# Replacements in an antibody Fv against a Ferrimonas DUF3081 family protein

Target, a DUF3081 family protein from Ferrimonas: MRNQLDTRRLLQVYQKVCDLGVPGPQGYQFKGVLAWRDFDGYTLFLSDQVVTLTLLFHNRYQLDYPDGAALDQFLVRIEAVATAALTVKS

Starting Fv: VH: EVQLLESGPELVRLGASVKVSCKASGYTFTDFLMYWVKQSHGKSLEWIGYILPGYGTTSYNQKFKGKATLTVDKSSSTAFMHLNSLTSEDSAVYYCARSENIGGRYAGMAYWGQGTSVTVSS VL: DIVMTQAAPSVPVTPGESVSISCRSSKSLDDDYGNTLLYWFLQRPGQSPQLLIYRVSNRASGVPDRFSGSGSGTAFTLRISKVEAEDVGVYYCMQGRDSPSTFGGGTKLDVK

A model of the two together, with the target as the first chain:
Amino acid sequence: MRNQLDTRRLLQVYQKVCDLGVPGPQGYQFKGVLAWRDFDGYTLFLSDQVVTLTLLFHNRYQLDYPDGAALDQFLVRIEAVATAALTVKS
Amino acid sequence: EVQLLESGPELVRLGASVKVSCKASGYTFTDFLMYWVKQSHGKSLEWIGYILPGYGTTSYNQKFKGKATLTVDKSSSTAFMHLNSLTSEDSAVYYCARSENIGGRYAGMAYWGQGTSVTVSS
Amino acid sequence: DIVMTQAAPSVPVTPGESVSISCRSSKSLDDDYGNTLLYWFLQRPGQSPQLLIYRVSNRASGVPDRFSGSGSGTAFTLRISKVEAEDVGVYYCMQGRDSPSTFGGGTKLDVK
């Protein structure tokens, strides 16, 4: 597991969920990852509904999770989004 | 208010199965993790696993894989734990517990059921 | 699995006194993301567990100020100032760093 997340890659994941995902009431969802932003548009969120990653200004982030296993599963989902091919959703 | 009502005590035979229920009320059932915890008589608490009812996502303690299966029925806001192939070591009180968030941050298992006593007899 | 050790199985206390309950982990609970997932629970006689403290030092809703948590790494403490008769029960620590989450063996607070 990485000791520090790459915020640039996380922003790319955010954008990919928005581009490829299914729209819903809160935001977009793709491969089990939900993406949305706060009301002012500056704070971005990624979540698998167990773990929430908050992207902040100046290359900062915050993670909120119940345990390490949940975090590991979330990071696997993030990587799956990051590496997903650009294809038409089924 | 948030309430978790577990099913009543169970007396079951060696080798049988049991299904413990946890009926939730006072909140949106699909939005919070539901944990299951075992307490054997005179012993500490053991984490069994959790389920997120909205997606059906589960996580299990490896010790309980193959022993316990966590499911939900969203229409009745009820979580279930199925225990199979019961032995005397499965005799315990089993709790359901709901996660809580305070200030948008995970705060742990804050709401607990009253516990279900399971007694395995020969 | 991370082993959580509460070395004292029982601690006697007189109402009005202060007490500390210790918990040690077999592995540092300080994770790679700056979180320390350490919790305290109270189980009063005949009752379900009650969350007292989350993330080392944060009190759960409705928990009185006399309960406080501290520690880092592998060593953690729950302090109860001015113990009341209703504080009787077994206190458990729990870690969330690694799966499975694990509990300490418990420390019984004997309020005399």

Every structure and outcome here was computed, with nothing measured at the bench. Numbering is sequential along each chain. Binder residues carry VH or VL, and all others belong to the target.

The site centred on target D64 and the stretch from Y65 to A69. VH approached Q49, V50, D64 and P66, while VL covered Y65, D67, G68 and a hydrophobic patch including L5, L63 and L71. Each variant was made from and compared with the baseline, the best design so far.

## VL L37->H

With VL L37->H applied, binding was predicted to go down, and the baseline stood. The CDR-L1 leucine had rested against target Y65 and D67. The variant could not be placed reliably, so no new contacts explained the loss.

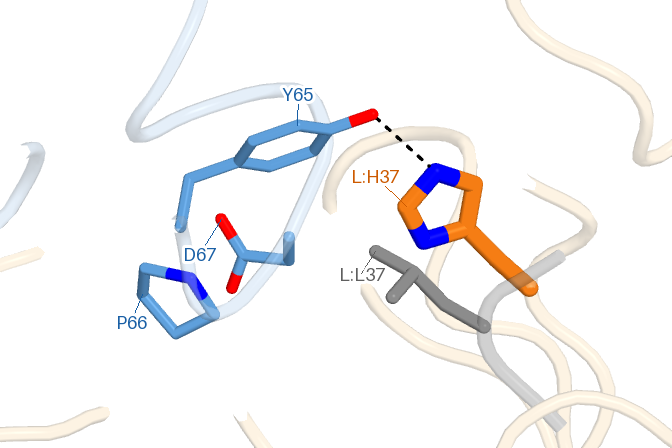
VL L37->H near target Y65, P66 and D67, with the old side chain gray, the new one orange and target residues blue. Here and below, any dashes link polar atoms that lie close in one sampled model; the text follows the consensus of the predictions, so the two can differ.

## VL G96->A

The computed verdict on VL G96->A was an improved binder, which became the baseline. This CDR-L3 position kept its backbone hydrogen bond to target G68 and now also packed against D67. The added methyl probably filled a small gap, outweighing a lost contact between VH L33 and target V50.

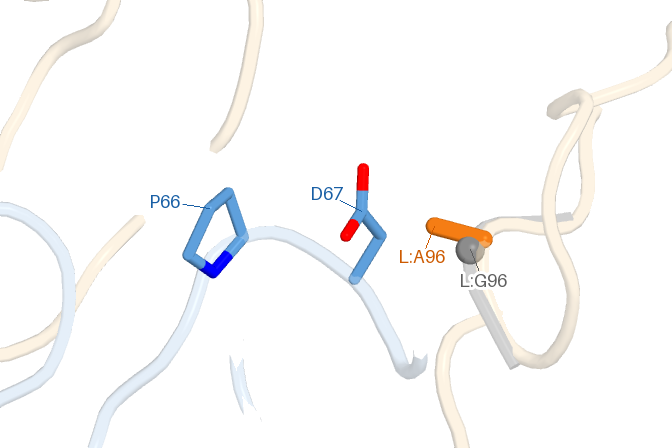
VL G96->A beside target P66 and D67.

## VL D32->S

Per the model, VL D32->S probably boosted affinity, and it was carried forward. The CDR-L1 aspartate had packed against target N3 and shared a backbone hydrogen bond with it, whereas serine only grazed R2 and N3. Elsewhere, VH T57 and VH N101 gained hydrogen bonds to target Q49 and D64, respectively, so the benefit may have been indirect.

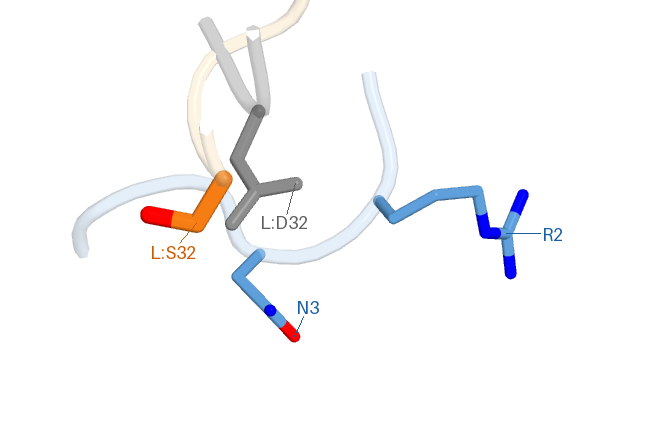
VL D32->S beside target R2 and N3.

## VH L33->A and VL R97->S

With VH L33->A and VL R97->S applied, predicted binding fell sharply, and neither was kept. Alanine gave up the CDR-H1 contact with target P66, and serine lost the CDR-L3 backbone hydrogen bond to G68. A salt bridge gained between VH R105 and target D64 evidently did not compensate. The two replacements' effects could not be separated.

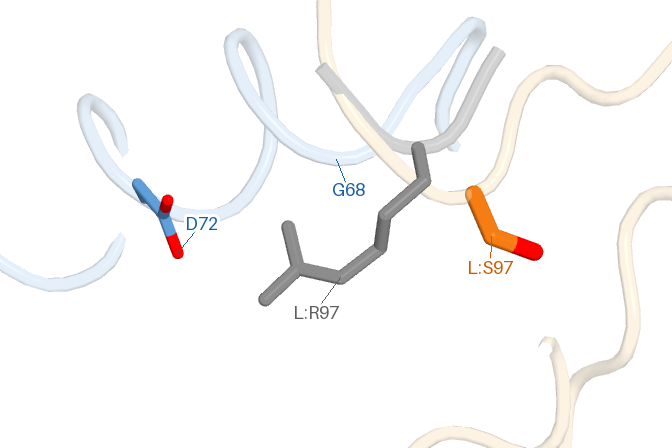
VL R97->S near target G68 and D72.

## VL S99->D

The entry for VL S99->D was a severely impaired binder by prediction, so serine stayed. It had only brushed target A69 from CDR-L3, and the variant gave no trustworthy bound structure. Repulsion from this acidic stretch of the target was plausible, but no contact showed it.

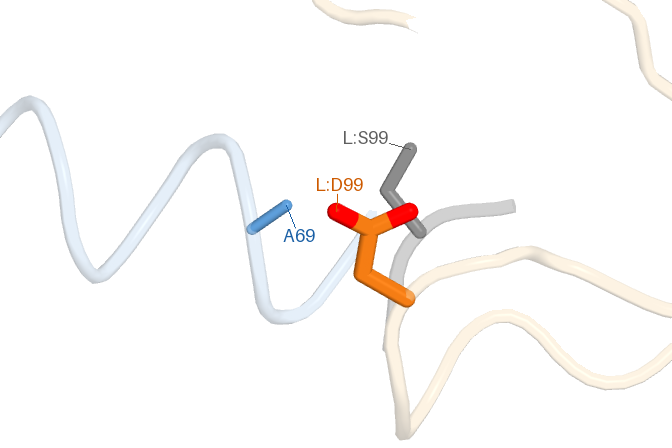
VL S99->D beside target A69.

## VL A96->R

According to the model, VL A96->R probably lowered affinity greatly, and alanine was retained. Arginine kept the backbone bond to target G68 but traded packing on D67 for a hydrogen bond to the P66 backbone. VH N101 and VH Y106 both lost hydrogen bonds to target D64, suggesting that a space suited to a methyl could not take arginine without disturbing CDR-H3.

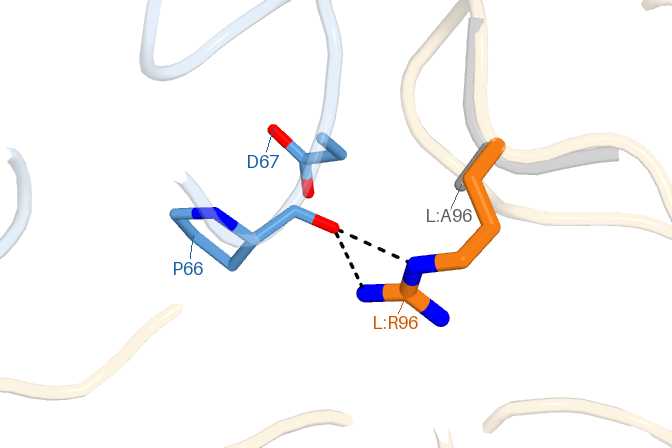
VL A96->R beside target P66 and D67.

## VL D31->F

When VL D31->F was applied, expected binding went down, leaving the baseline unchanged. The CDR-L1 aspartate had both packed against and hydrogen-bonded to target Y65. Phenylalanine lay against Y65 and L71 but could not supply that bond, and VH N101 lost its bond to target D64. Hydrophobic contact seemed a poor exchange.

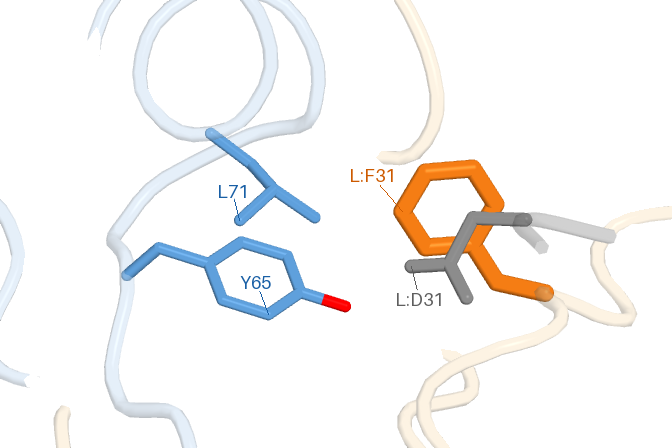
VL D31->F near target Y65 and L71.

## VH N101->R

For VH N101->R, the predicted verdict was an improved binder and a new baseline. In CDR-H3, a hydrogen bond to target D64 became a salt bridge. The longer, positively charged side chain probably complemented that carboxylate better than a neutral amide had.

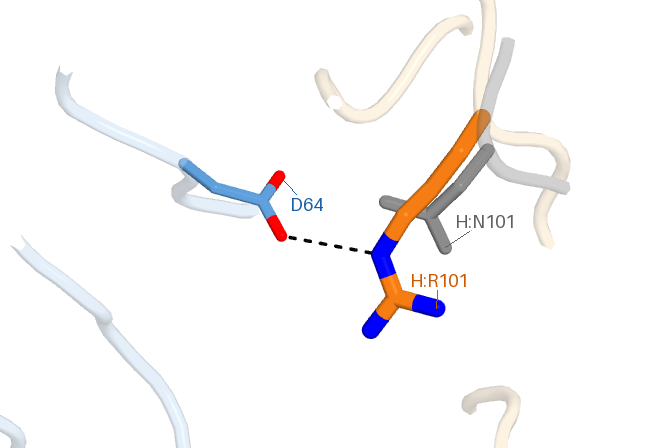
VH N101->R beside target D64.

## VL D31->L

Per the model, VL D31->L probably lowered affinity, and it was dropped. Leucine only skimmed target M1 and Y65, giving up the hydrogen bond to Y65 and packing on Y65 and L71. CDR-H2 bonds to target Q26 and Q49 also disappeared. Both hydrophobic replacements thus pointed to a need for a hydrogen-bonding partner here.

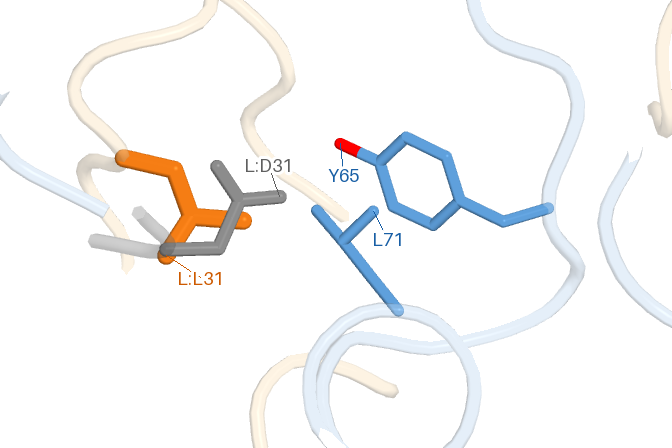
VL D31->L near target Y65 and L71.

## VL S32->M and VL N35->Y

With VL S32->M and VL N35->Y applied, predicted binding stayed about flat, and the baseline held. Methionine packed against target L75, which serine had scarcely reached, while tyrosine lost the asparagine's hydrogen bond to Y65. These CDR-L1 changes may have cancelled, or each may have mattered little.

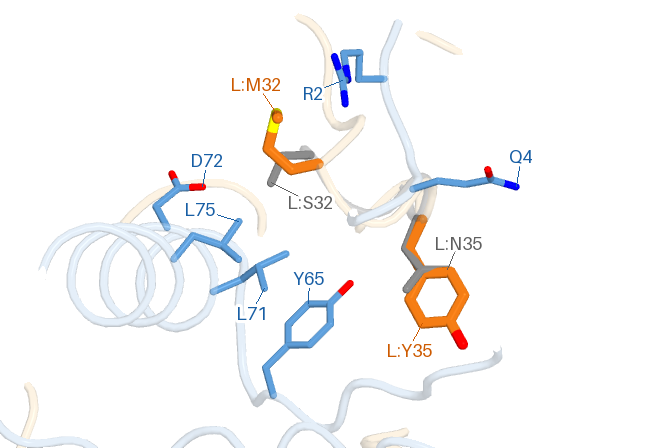
VL S32->M and VL N35->Y among target R2, Q4, Y65, L71, D72 and L75.

## VL R97->H

The computed verdict on VL R97->H was an impaired binder, so arginine stayed. In this baseline it formed a salt bridge with target D72 and backbone hydrogen bonds with G68 and A69. Histidine kept only the G68 bond. Being shorter and mostly uncharged, it was probably a poor partner for D72.

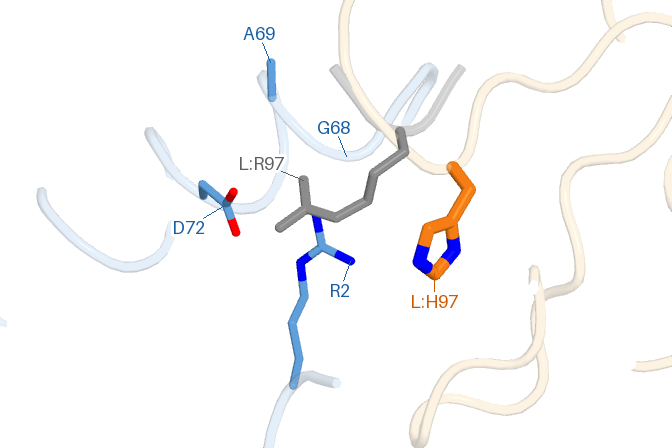
VL R97->H near target R2, G68, A69 and D72.

## VH L52->Q and VL Y33->M

In the model, VH L52->Q with VL Y33->M probably raised affinity, and both entered the baseline. In CDR-H2, glutamine made only slight contact with target Q49, where leucine had packed. In CDR-L1, tyrosine had lain against target Y61, L63 and Y65, whereas methionine settled among L5, L63 and L71. A flexible nonpolar chain plausibly suited those leucines, but neither replacement was tested alone.

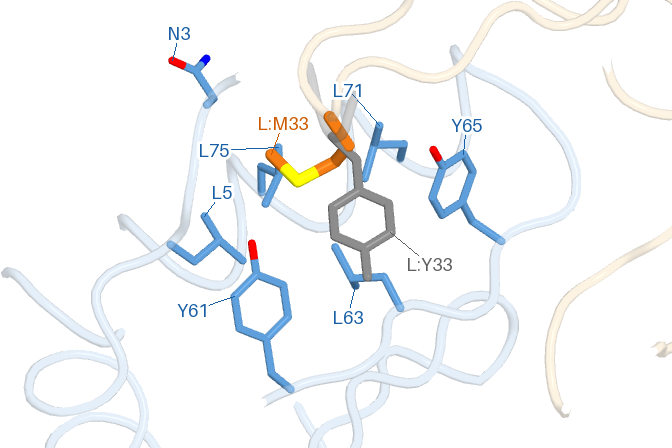
VL Y33->M among target L5, Y61, L63, Y65 and L71.

## VH L33->D

With VH L33->D applied, binding was expected to go down, and leucine was kept. Aspartate hardly reached target P66, and VH T57 lost its hydrogen bond to target Q49. Consistent with the earlier paired alanine replacement, this suggested that the proline ring needed a sizeable nonpolar neighbour.

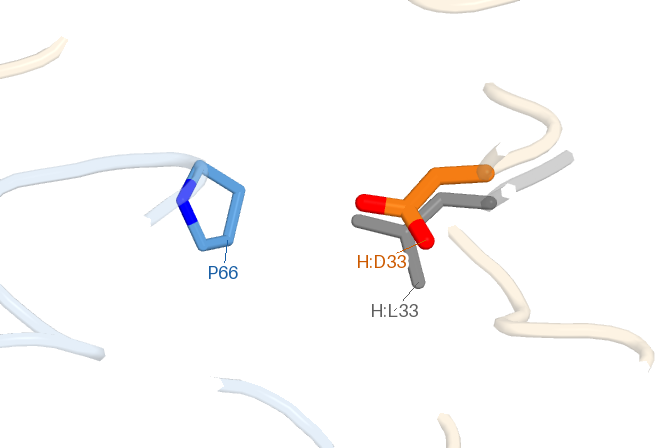
VH L33->D beside target P66.

## VL S101->E

The entry for VL S101->E was a roughly equivalent binder by prediction, and it was not adopted. The CDR-L3 serine had made no consistent target contact. Glutamate packed against target D67 but brought negative charges together, which may have offset the gain.

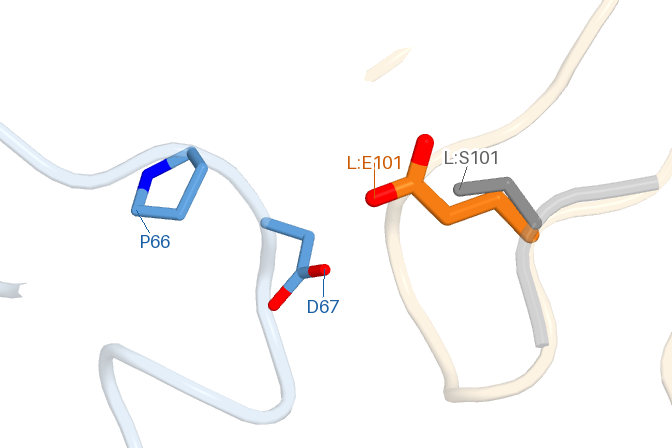
VL S101->E near target P66 and D67.

## VL N35->S

Per the model, VL N35->S probably left affinity about unchanged, and the baseline stood. Serine lost the hydrogen bond to target Y65 and touched it only lightly. As in the tyrosine-containing pair, that bond appeared dispensable.

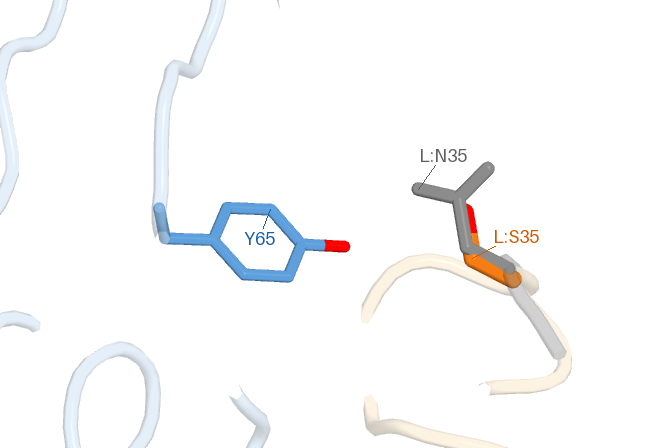
VL N35->S beside target Y65.

## VH Q52->N and VL R97->E

With VH Q52->N and VL R97->E applied, predicted binding dropped steeply, and both were discarded. Asparagine gained a hydrogen bond to the backbone of target Q49. Glutamate preserved the backbone bonds to G68 and A69 but replaced the D72 salt bridge with a like-charge encounter. Repulsion was the likelier cause, given the histidine result, although this pair did not isolate it.

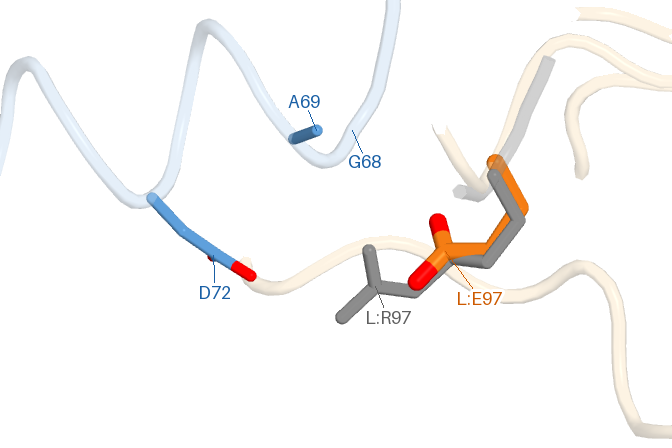
VL R97->E near target G68, A69 and D72.

## The final design and what the predictions favored

The best design carried VL G96->A, VL D32->S, VH N101->R, VH L52->Q and VL Y33->M. It was predicted to bind far better than the start, with a confidently modelled interface.

Final Fv: VH: EVQLLESGPELVRLGASVKVSCKASGYTFTDFLMYWVKQSHGKSLEWIGYIQPGYGTTSYNQKFKGKATLTVDKSSSTAFMHLNSLTSEDSAVYYCARSERIGGRYAGMAYWGQGTSVTVSS VL: DIVMTQAAPSVPVTPGESVSISCRSSKSLDDSMGNTLLYWFLQRPGQSPQLLIYRVSNRASGVPDRFSGSGSGTAFTLRISKVEAEDVGVYYCMQARDSPSTFGGGTKLDVK

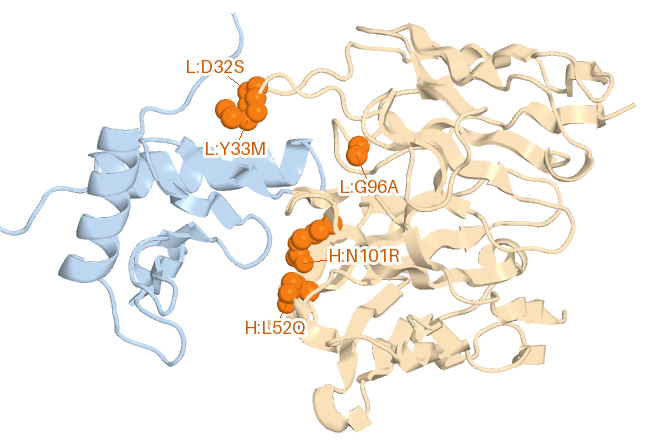
The final complex, with the target pale blue, the binder pale orange and side chains that differ from the start as orange spheres.

The predictions favored arginine opposite the target's acids, with VH R101 at D64 and VL R97 at D72. Between them, backbone hydrogen bonds from VH Y106, VL A96 and VL R97 held the target's D64 to A69 stretch, with a small side chain preferred at VL 96. Target Y65 was best served by a hydrogen-bonding aspartate at VL 31, while VL 35 tolerated change. Leucine was favored at VH 33 against target P66 and at VL 37 against D67. Methionine at VL 33 appeared to suit the leucine patch, though it was only tested with VH Q52.

The predictions argued against arginine's bulk at VL 96, hydrophobic replacements at VL 31, histidine at VL 37, aspartate at VH 33 or VL 99, and removing or reversing the positive charge at VL 97.